Interviewer: What is the target, and where is the site?

Designer: It is an SRPBCC domain-containing protein from Archangium, possibly just one domain of it. The site combines a greasy patch of strands, loops and helix with a charged edge. Every structure and outcome here is computed, not measured.

Interviewer: The target sequence is: MSARLLETSWILIDAPADVVWSTLTDFASHRTWDSYVVTWEGEAKVGSRMKLVAMADRRREFKPVVTEVVPARLLRYEHRVLGGVVLRAEHEMIIEPDDGAARCRFIQRERFSGLAVPFAWKAITSSAGPGFERMNRELKTEAEKRFRKP

The starting three-helix minibinder is: SEQETNREFATAVIPEVERAIRELREAGDRSDEERRRRERRLRELIRFAKILKVARDNPGLSTRAVLRRVD

Structure prediction before any mutation:
């Protein structure tokens, strides 16, 4: 059973990678600027379980586990329904710095596998895709604001 | 909660799986090989529907416990 991939466009952020990272991982602040993930609790630490509340047209609560952390580069976490038999969703937040510049690129990717994927794919992509793109734009705005106003 | 999210997910997917089961039952076969493939797929979908229903109705069960109740 092959995995299916949902990813955003790359977005250019006029702030250094470390500022984008600190903005992204300031989880408590998301309730003030992020209209998609309105609650984010936890730590950017491998093995920790987070709580995310996503608000597209419905409230959805997830408790994913962090699987990889590369400061200022990568946050990866995963959510499982019935151990992954039904669904496994692996999410990546990726920052690519622009060498020597106060600028970077940002993308979100999520890979889905499990028995439910063929039955749920249309619903997943129609709700989550636009939400991830909106979050990207809001992260850009907030990180650039923090960088300009230290 | 995670249990509530799992239950809601299972509830949403069950009708799609049941529709696929109905469509497969109504399909015709041109050979014994096609019939065997269809019957295997049907068994797989029926099992998946059972997994979803057990999970929906028993949100506190572990993955292992859900699978044991199906098999």
């Amino acid at each position: 059973m092959s995995a299916r991939l949902l990813e955003t466009s790359w977005i250019l952020i006029d702030a250094p990678a470390d500022v984008v990272w600190s903005t992204l991982t300031d989880f408590a602040s998301h309730r003030t600027w992020d209209s998609y993930v309105v609650t984010w609790e936890g730590e950017a630490k491998v093995g920790s379980r987070m709580k995310l509340v996503a608000m597209a047209d419905r409230r959805r609560e997830f408790k994913p586990v962090v699987t990889e952390v590369v400061p200022a580069r990568l946050l990866r976490y995963e959510h499982r329904v019935l151990g992954g038999v039904v669904l496994r969703a692996e999410h990546e937040m990726i920052i690519e710095p622009d060498d020597g510049a106060a600028r970077c690129r940002f993308i979100q990717r999520e890979r889905f596998s499990g028995l439910a994927v063929p039955f749920a794919w249309k619903a997943i992509t129609s709700s989550a895709g636009p939400g991830f793109e909106r979050m990207n734009r809001e992260l850009k705005t907030e990180a650039e604001k923090r960088f300009r106003k230290p | 909660s995670e249990q509530e999210t799992n239950r809601e997910f299972a509830t949403a997917v069950i009708p799609e799986v049941e529709r696929a089961i109905r469509e497969l039952r109504e399909a015709g076969d041109r050979s014994d090989e096609e019939r065997r493939r269809r019957e295997r797929r049907l068994r797989e979908l029926i099992r998946f529907a059972k997994i979803l229903k057990v999970a929906r109705d028993n949100p506190g069960l572990s993955t292992r416990a859900v699978l044991r109740r199906v098999d």

The first mutant has isoleucine in place of the binder's Glu2 and glycine in place of Ala20. What do the originals do?

Designer: Glu2 forms a salt bridge with target Arg49, and Ala20 grazes target Phe119. The predicted effect is neutral, so the starting design remains the current lead. Ile2 rests against Arg49 and Gly20 has no lasting contact, suggesting that the salt bridge is dispensable.

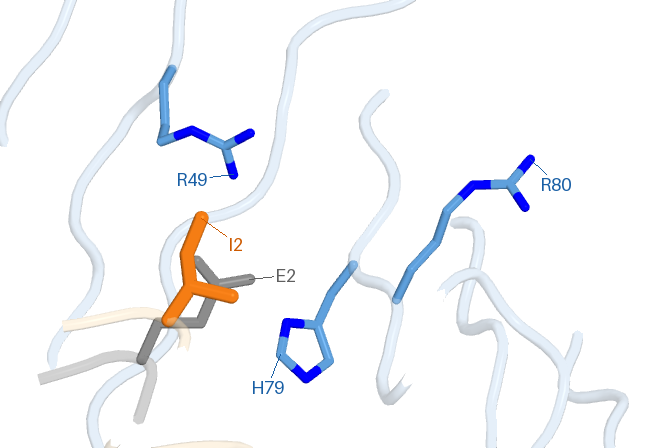
Isoleucine (new, orange) in place of Glu2 (old, gray), with target Arg49, His79 and Arg80 in blue. The close-ups each come from a single predicted structure, whose polar contacts are dashed; the text goes by what most predictions agree on, which may be fewer bonds.

Interviewer: What about glutamine in place of Glu16, asparagine in place of Phe48 and aspartate in place of Leu52?

Designer: Glu16 touches target Phe119, Leu52 touches Val86, and Phe48 meets both, plus Leu115 and Ala116. This is expected to hurt badly. No reliable binding arrangement emerges, perhaps because polar groups are costly to bury against a greasy patch.

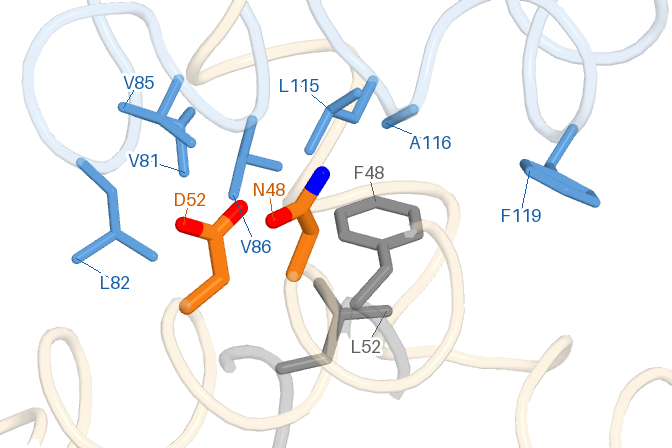
Asparagine in place of Phe48 and aspartate in place of Leu52, overlaid on the current lead's pose near target Val86, Leu115 and Phe119.

Interviewer: Tyrosine in place of Ser1, serine in place of Val13 and leucine in place of Thr63?

Designer: Ser1 brushes target Glu61, Val13 contacts Phe119, and Thr63 touches Leu82 while hydrogen-bonding to Gly83's backbone. The predicted effect is strongly negative, and the binder's placement becomes uncertain. Losing threonine's hydroxyl or valine's nonpolar bulk could contribute.

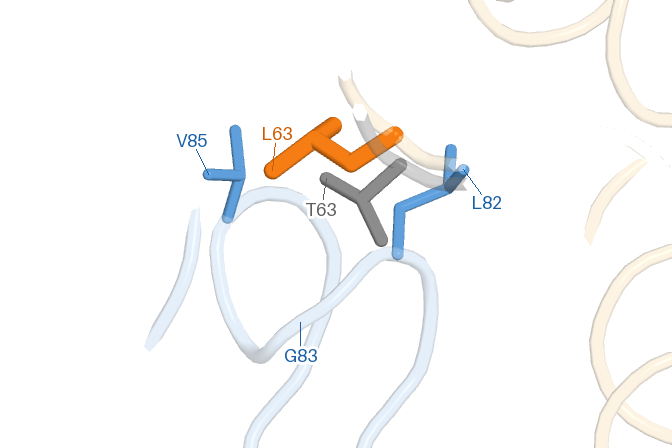
Leucine in place of Thr63, beside target Leu82, Gly83 and Val85.

Interviewer: Isoleucine in place of Phe9, glutamine in place of Leu52 and methionine in place of Ala55?

Designer: Phe9 sits among target Val86, Leu87, Ala116 and Ala120. Leu52 contacts Val86, and Ala55 contacts Leu82. The trio is expected to hurt greatly, leaving no trustworthy complex. Isoleucine may not fill the ring's space, though either other substitution could be responsible.

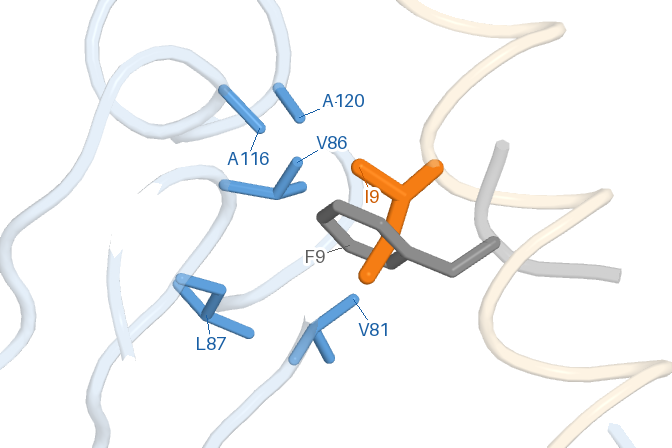
Isoleucine in place of Phe9, among target Val86, Leu87, Ala116 and Ala120.

Interviewer: Asparagine in place of Ser1, glutamate in place of Asn6 and tryptophan in place of Phe48?

Designer: Ser1 skims target Glu61, Asn6 touches Val81, and Phe48 covers the patch around Leu115. The predicted effect is very negative, with no dependable pose. Tryptophan may be too bulky, or a charge beside Val81 unwelcome.

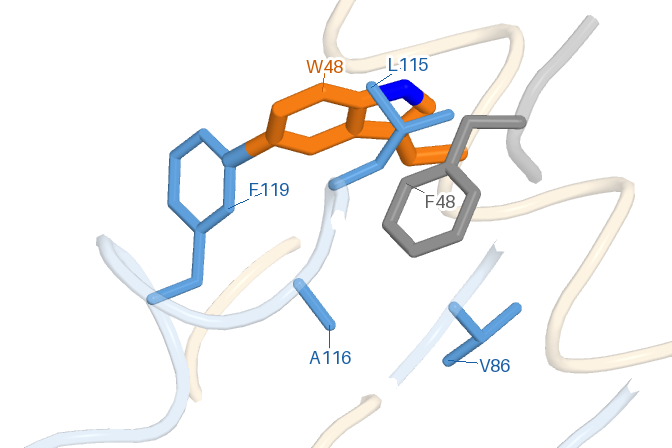
Tryptophan in place of Phe48, with target Val86, Leu115, Ala116 and Phe119.

Interviewer: Valine in place of Thr5, valine in place of Leu45 and tryptophan in place of Ile51?

Designer: Thr5 hydrogen-bonds to the backbone of target Glu61, Leu45 touches Phe119, and Ile51 grazes Leu82 and Val86. These are expected to hurt. Val45 keeps Phe119 and Trp51 reaches Val85 and Leu115, but Val5 only brushes His79 and Val81. The lost hydrogen bond may outweigh the added packing.

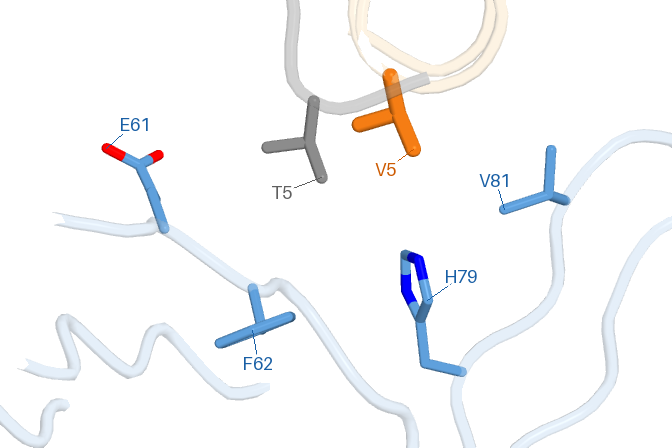
Valine in place of Thr5, near target Glu61, His79 and Val81.

Interviewer: Arginine in place of Glu16?

Designer: Glu16 lies against target Phe119. The substitution is expected to help, and this mutant becomes the current lead. Arg16 keeps that contact and hydrogen-bonds to Phe119's backbone, probably because arginine can donate to a carbonyl and glutamate cannot.

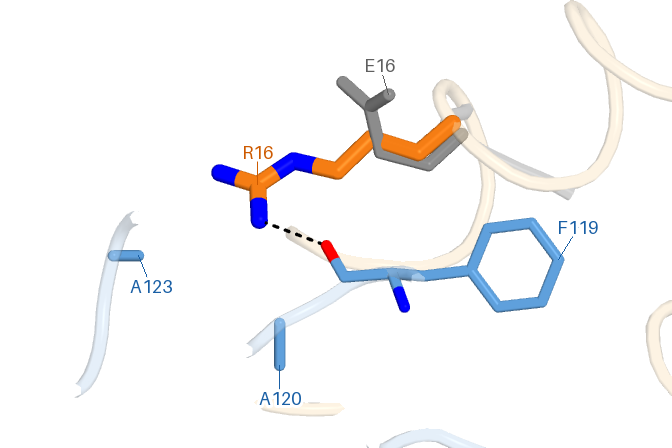
Arginine in place of Glu16, with target Phe119, Ala120 and Ala123.

Interviewer: Tyrosine in place of Phe48?

Designer: Phe48 now contacts target Leu115, Ala116 and Phe119. The predicted effect is negligible, so phenylalanine stays. Tyr48 keeps those partners and adds Val86, while binder Phe9 loses Ala120 and Val13 loses Phe119. A similar ring seems tolerated.

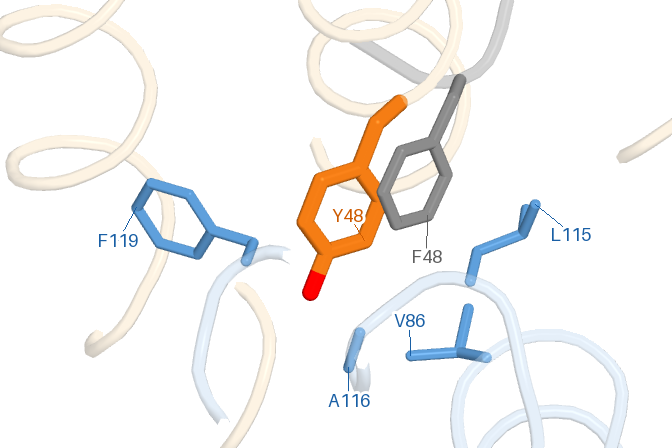
Tyrosine in place of Phe48, with target Val86, Leu115, Ala116 and Phe119.

Interviewer: Aspartate in place of Glu8 and tyrosine in place of Val17?

Designer: Glu8 forms a salt bridge with target Arg58, and Val17 touches Phe119. The pair is expected to hurt severely, and no convincing complex forms. Aspartate may fall short of the arginine, or tyrosine may crowd Phe119.

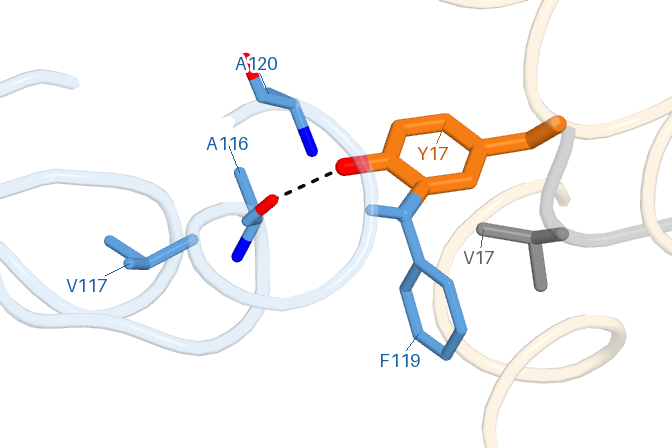
Tyrosine in place of Val17, near target Ala116, Phe119 and Ala120.

Interviewer: Leucine in place of Glu2, isoleucine in place of Phe48 and valine in place of Leu52?

Designer: Glu2 now lies along target Lys63, bonding to its backbone. Phe48 covers Leu115, Ala116 and Phe119, and Leu52 meets Val86. The predicted effect is sharply negative, with the pose unresolved. Smaller, beta-branched residues may fit the patch poorly and weaken the binder's second helix.

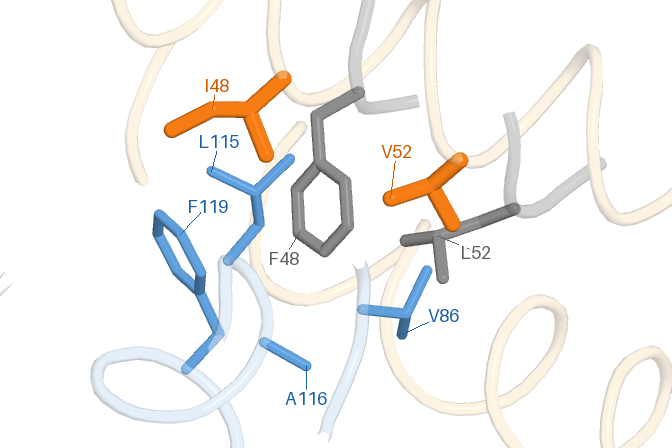
Isoleucine in place of Phe48 and valine in place of Leu52, near target Val86, Leu115 and Phe119.

Interviewer: Leucine in place of Val66?

Designer: Val66 rests on target Leu82. This is expected to hurt a great deal. Leu66 still touches Leu82 and binder Phe48 gains Val86, but Asn6 loses Val81 and Phe9 loses Ala120. Extra bulk may shift the binder, though the contacts hardly explain so large a penalty.

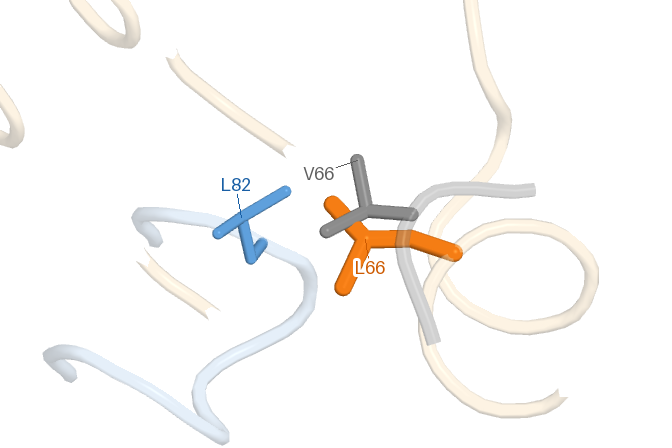
Leucine in place of Val66, beside target Leu82.

Interviewer: Glycine in place of Ser1, leucine in place of Phe48 and isoleucine in place of Val66?

Designer: Ser1 grazes target Glu61, Phe48 spans Leu115, Ala116 and Phe119, and Val66 meets Leu82. The predicted effect is negative. Gly1 has no stable partner, Leu48 loses Ala116, and Ile66 only skims Leu82. Nonpolar character alone seems insufficient without matching shape.

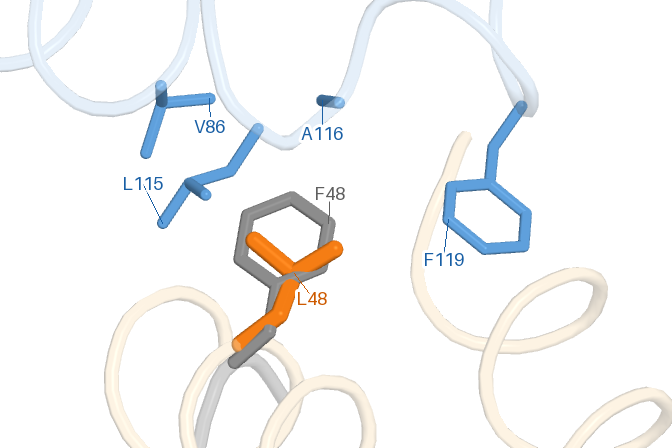
Leucine in place of Phe48, with target Val86, Leu115, Ala116 and Phe119.

Interviewer: Glutamine in place of Asn6 and leucine in place of Glu8?

Designer: Asn6 touches target Val81, and Glu8 pairs with Arg58. Together the substitutions are expected to hurt. Gln6 moves to Leu82, and Leu8 finds no partner. Losing the salt bridge is a plausible cause, although binder Phe9 and Val13 also lose contacts.

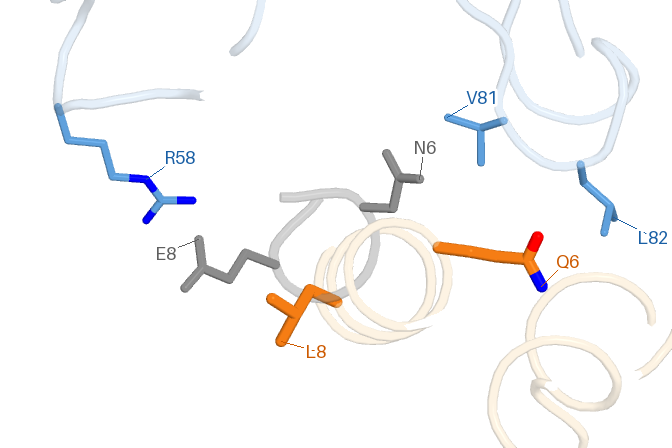
Glutamine in place of Asn6 and leucine in place of Glu8, near target Arg58, Val81 and Leu82.

Interviewer: Isoleucine in place of Asn6 and tyrosine in place of Phe9?

Designer: Asn6 lies on target Val81, while Phe9 contacts Val86, Leu87, Ala116 and Ala120. The predicted effect is positive, making this the current lead. Ile6 brushes Val81 and Leu82, and Tyr9 keeps only Val86 and Ala116. Elsewhere, binder Glu2 bonds to Leu82's backbone, Thr5 reaches Val81, and Glu8 pairs with Arg60. The gain may come from this reseating of the first helix.

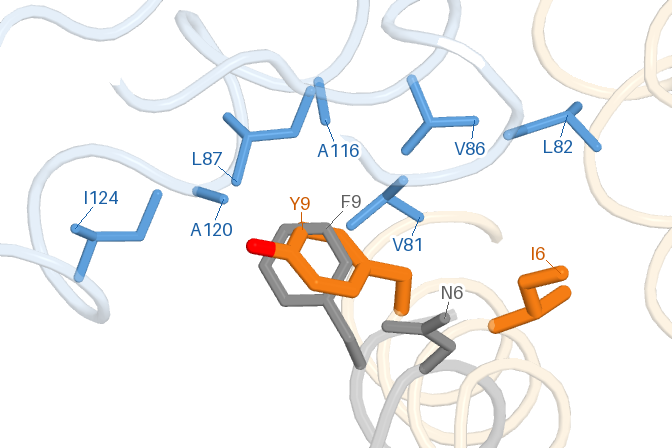
Isoleucine in place of Asn6 and tyrosine in place of Phe9, near target Val81, Leu82, Val86 and Ala116.

Interviewer: Aspartate in place of Glu4, arginine in place of Leu45 and valine in place of Leu52?

Designer: Glu4 has no regular partner, Leu45 touches target Phe119, and Leu52 touches Val86. This is expected to hurt heavily, and the binder cannot be placed reliably. A charge entering the greasy patch or a shorter reach toward Val86 could explain it.

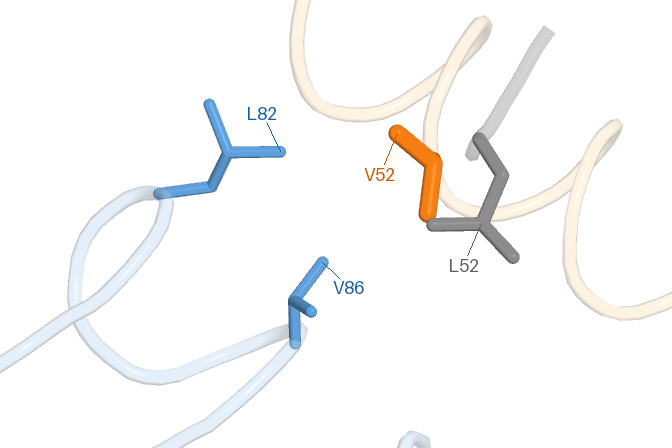
Valine in place of Leu52, near target Leu82 and Val86.

Interviewer: Glutamine in place of Glu4 and lysine in place of Thr63?

Designer: Glu4 makes no lasting contact, while Thr63 touches target Leu82 and bonds to the backbones of Leu82 and Gly83. The predicted effect is strongly negative. Gln4 stays unengaged, and Lys63 on the binder touches Leu82 and Val85 without either bond. The first helix's recent gains vanish too. Threonine's hydroxyl probably anchors the binder to this loop.

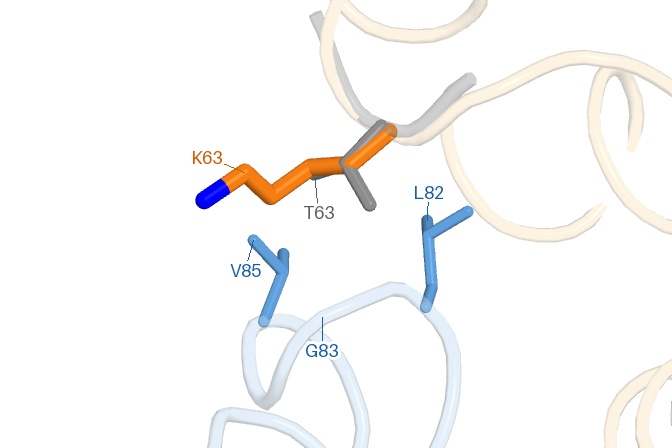
Lysine in place of Thr63, beside target Leu82, Gly83 and Val85.

Interviewer: Phenylalanine in place of Tyr9, isoleucine in place of Ala10 and leucine in place of Ala49?

Designer: Tyr9 contacts target Val86 and Ala116, and neither alanine steadily touches the target. The combination is expected to help greatly and becomes the current lead. Phe9 meets Leu87, Ala116 and Ala120, Ile10 grazes Val81 and Leu82, and Leu49 has no steady target partner. Binder Glu2 returns to Lys63 and Thr5 meets Arg60, as Glu8 loses Arg60. Better nonpolar filling may matter, as may packing within the binder, but no substitution can be singled out.

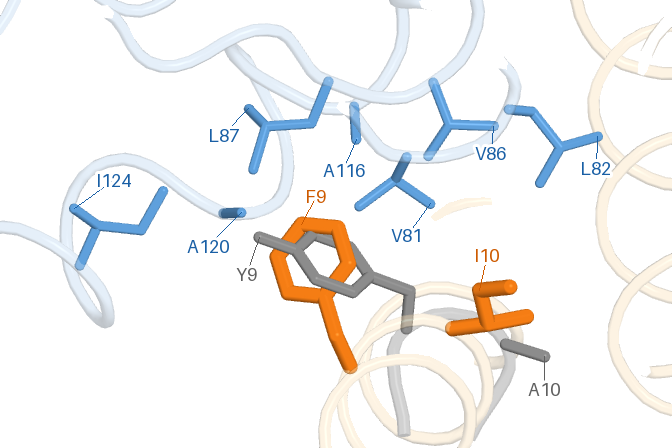
Phenylalanine in place of Tyr9 and isoleucine in place of Ala10, near target Val81, Leu82, Leu87 and Ala120.

Interviewer: Alanine in place of Val13 and alanine in place of Val66?

Designer: Val13 now touches target Ala116, and Val66 touches Leu82. The predicted effect is negative. Ala13 loses its contact, and although Ala66 keeps Leu82, binder Ala55 no longer reaches it. Despite gains at binder Phe9 and Thr63, the smaller side chains probably leave gaps.

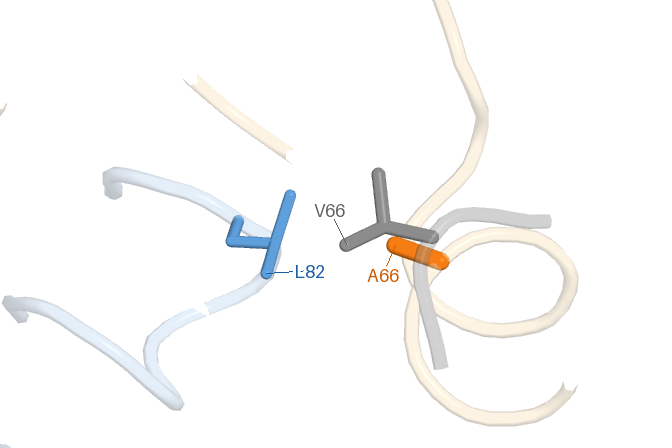
Alanine in place of Val66, beside target Leu82.

Interviewer: Which design comes out best?

Designer: The one carrying Ile6, Ile10, Arg16 and Leu49, with Phe9 restored. Its interface is confidently modelled, and it is predicted to bind far better than the start. Its sequence is: SEQETIREFITAVIPRVERAIRELREAGDRSDEERRRRERRLRELIRFLKILKVARDNPGLSTRAVLRRVD

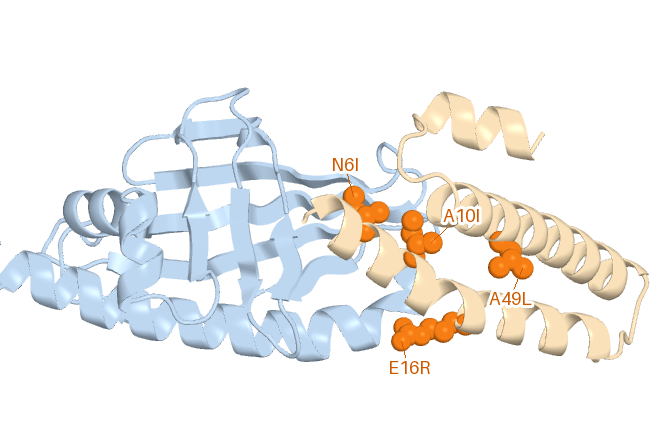
The final complex, with the target pale blue, the binder pale orange and side chains differing from the start as orange spheres.

Interviewer: What does this target want from a binder?

Designer: The predictions favor a closely fitted nonpolar face. Binder positions 9 and 48 suit phenylalanine, with tyrosine tolerated, against target Leu87, Leu115, Ala116, Phe119 and Ala120. Around them go valines at 13, 17 and 66, leucines at 45 and 52, and isoleucines at 6 and 10. Leu49 accompanies these without steadily touching the target.

At the rim, they favor binder Thr5, Arg16 and Thr63 for backbone hydrogen bonds to target Glu61, Phe119 and Gly83, and Glu8 for a salt bridge with Arg58. They disfavor removing those anchors, putting polar groups in the central patch, shrinking or enlarging the ring at 48, and resizing Val66. Arg16, Tyr48 and Leu66 are the only substitutions assessed alone, so the other preferences are less certain.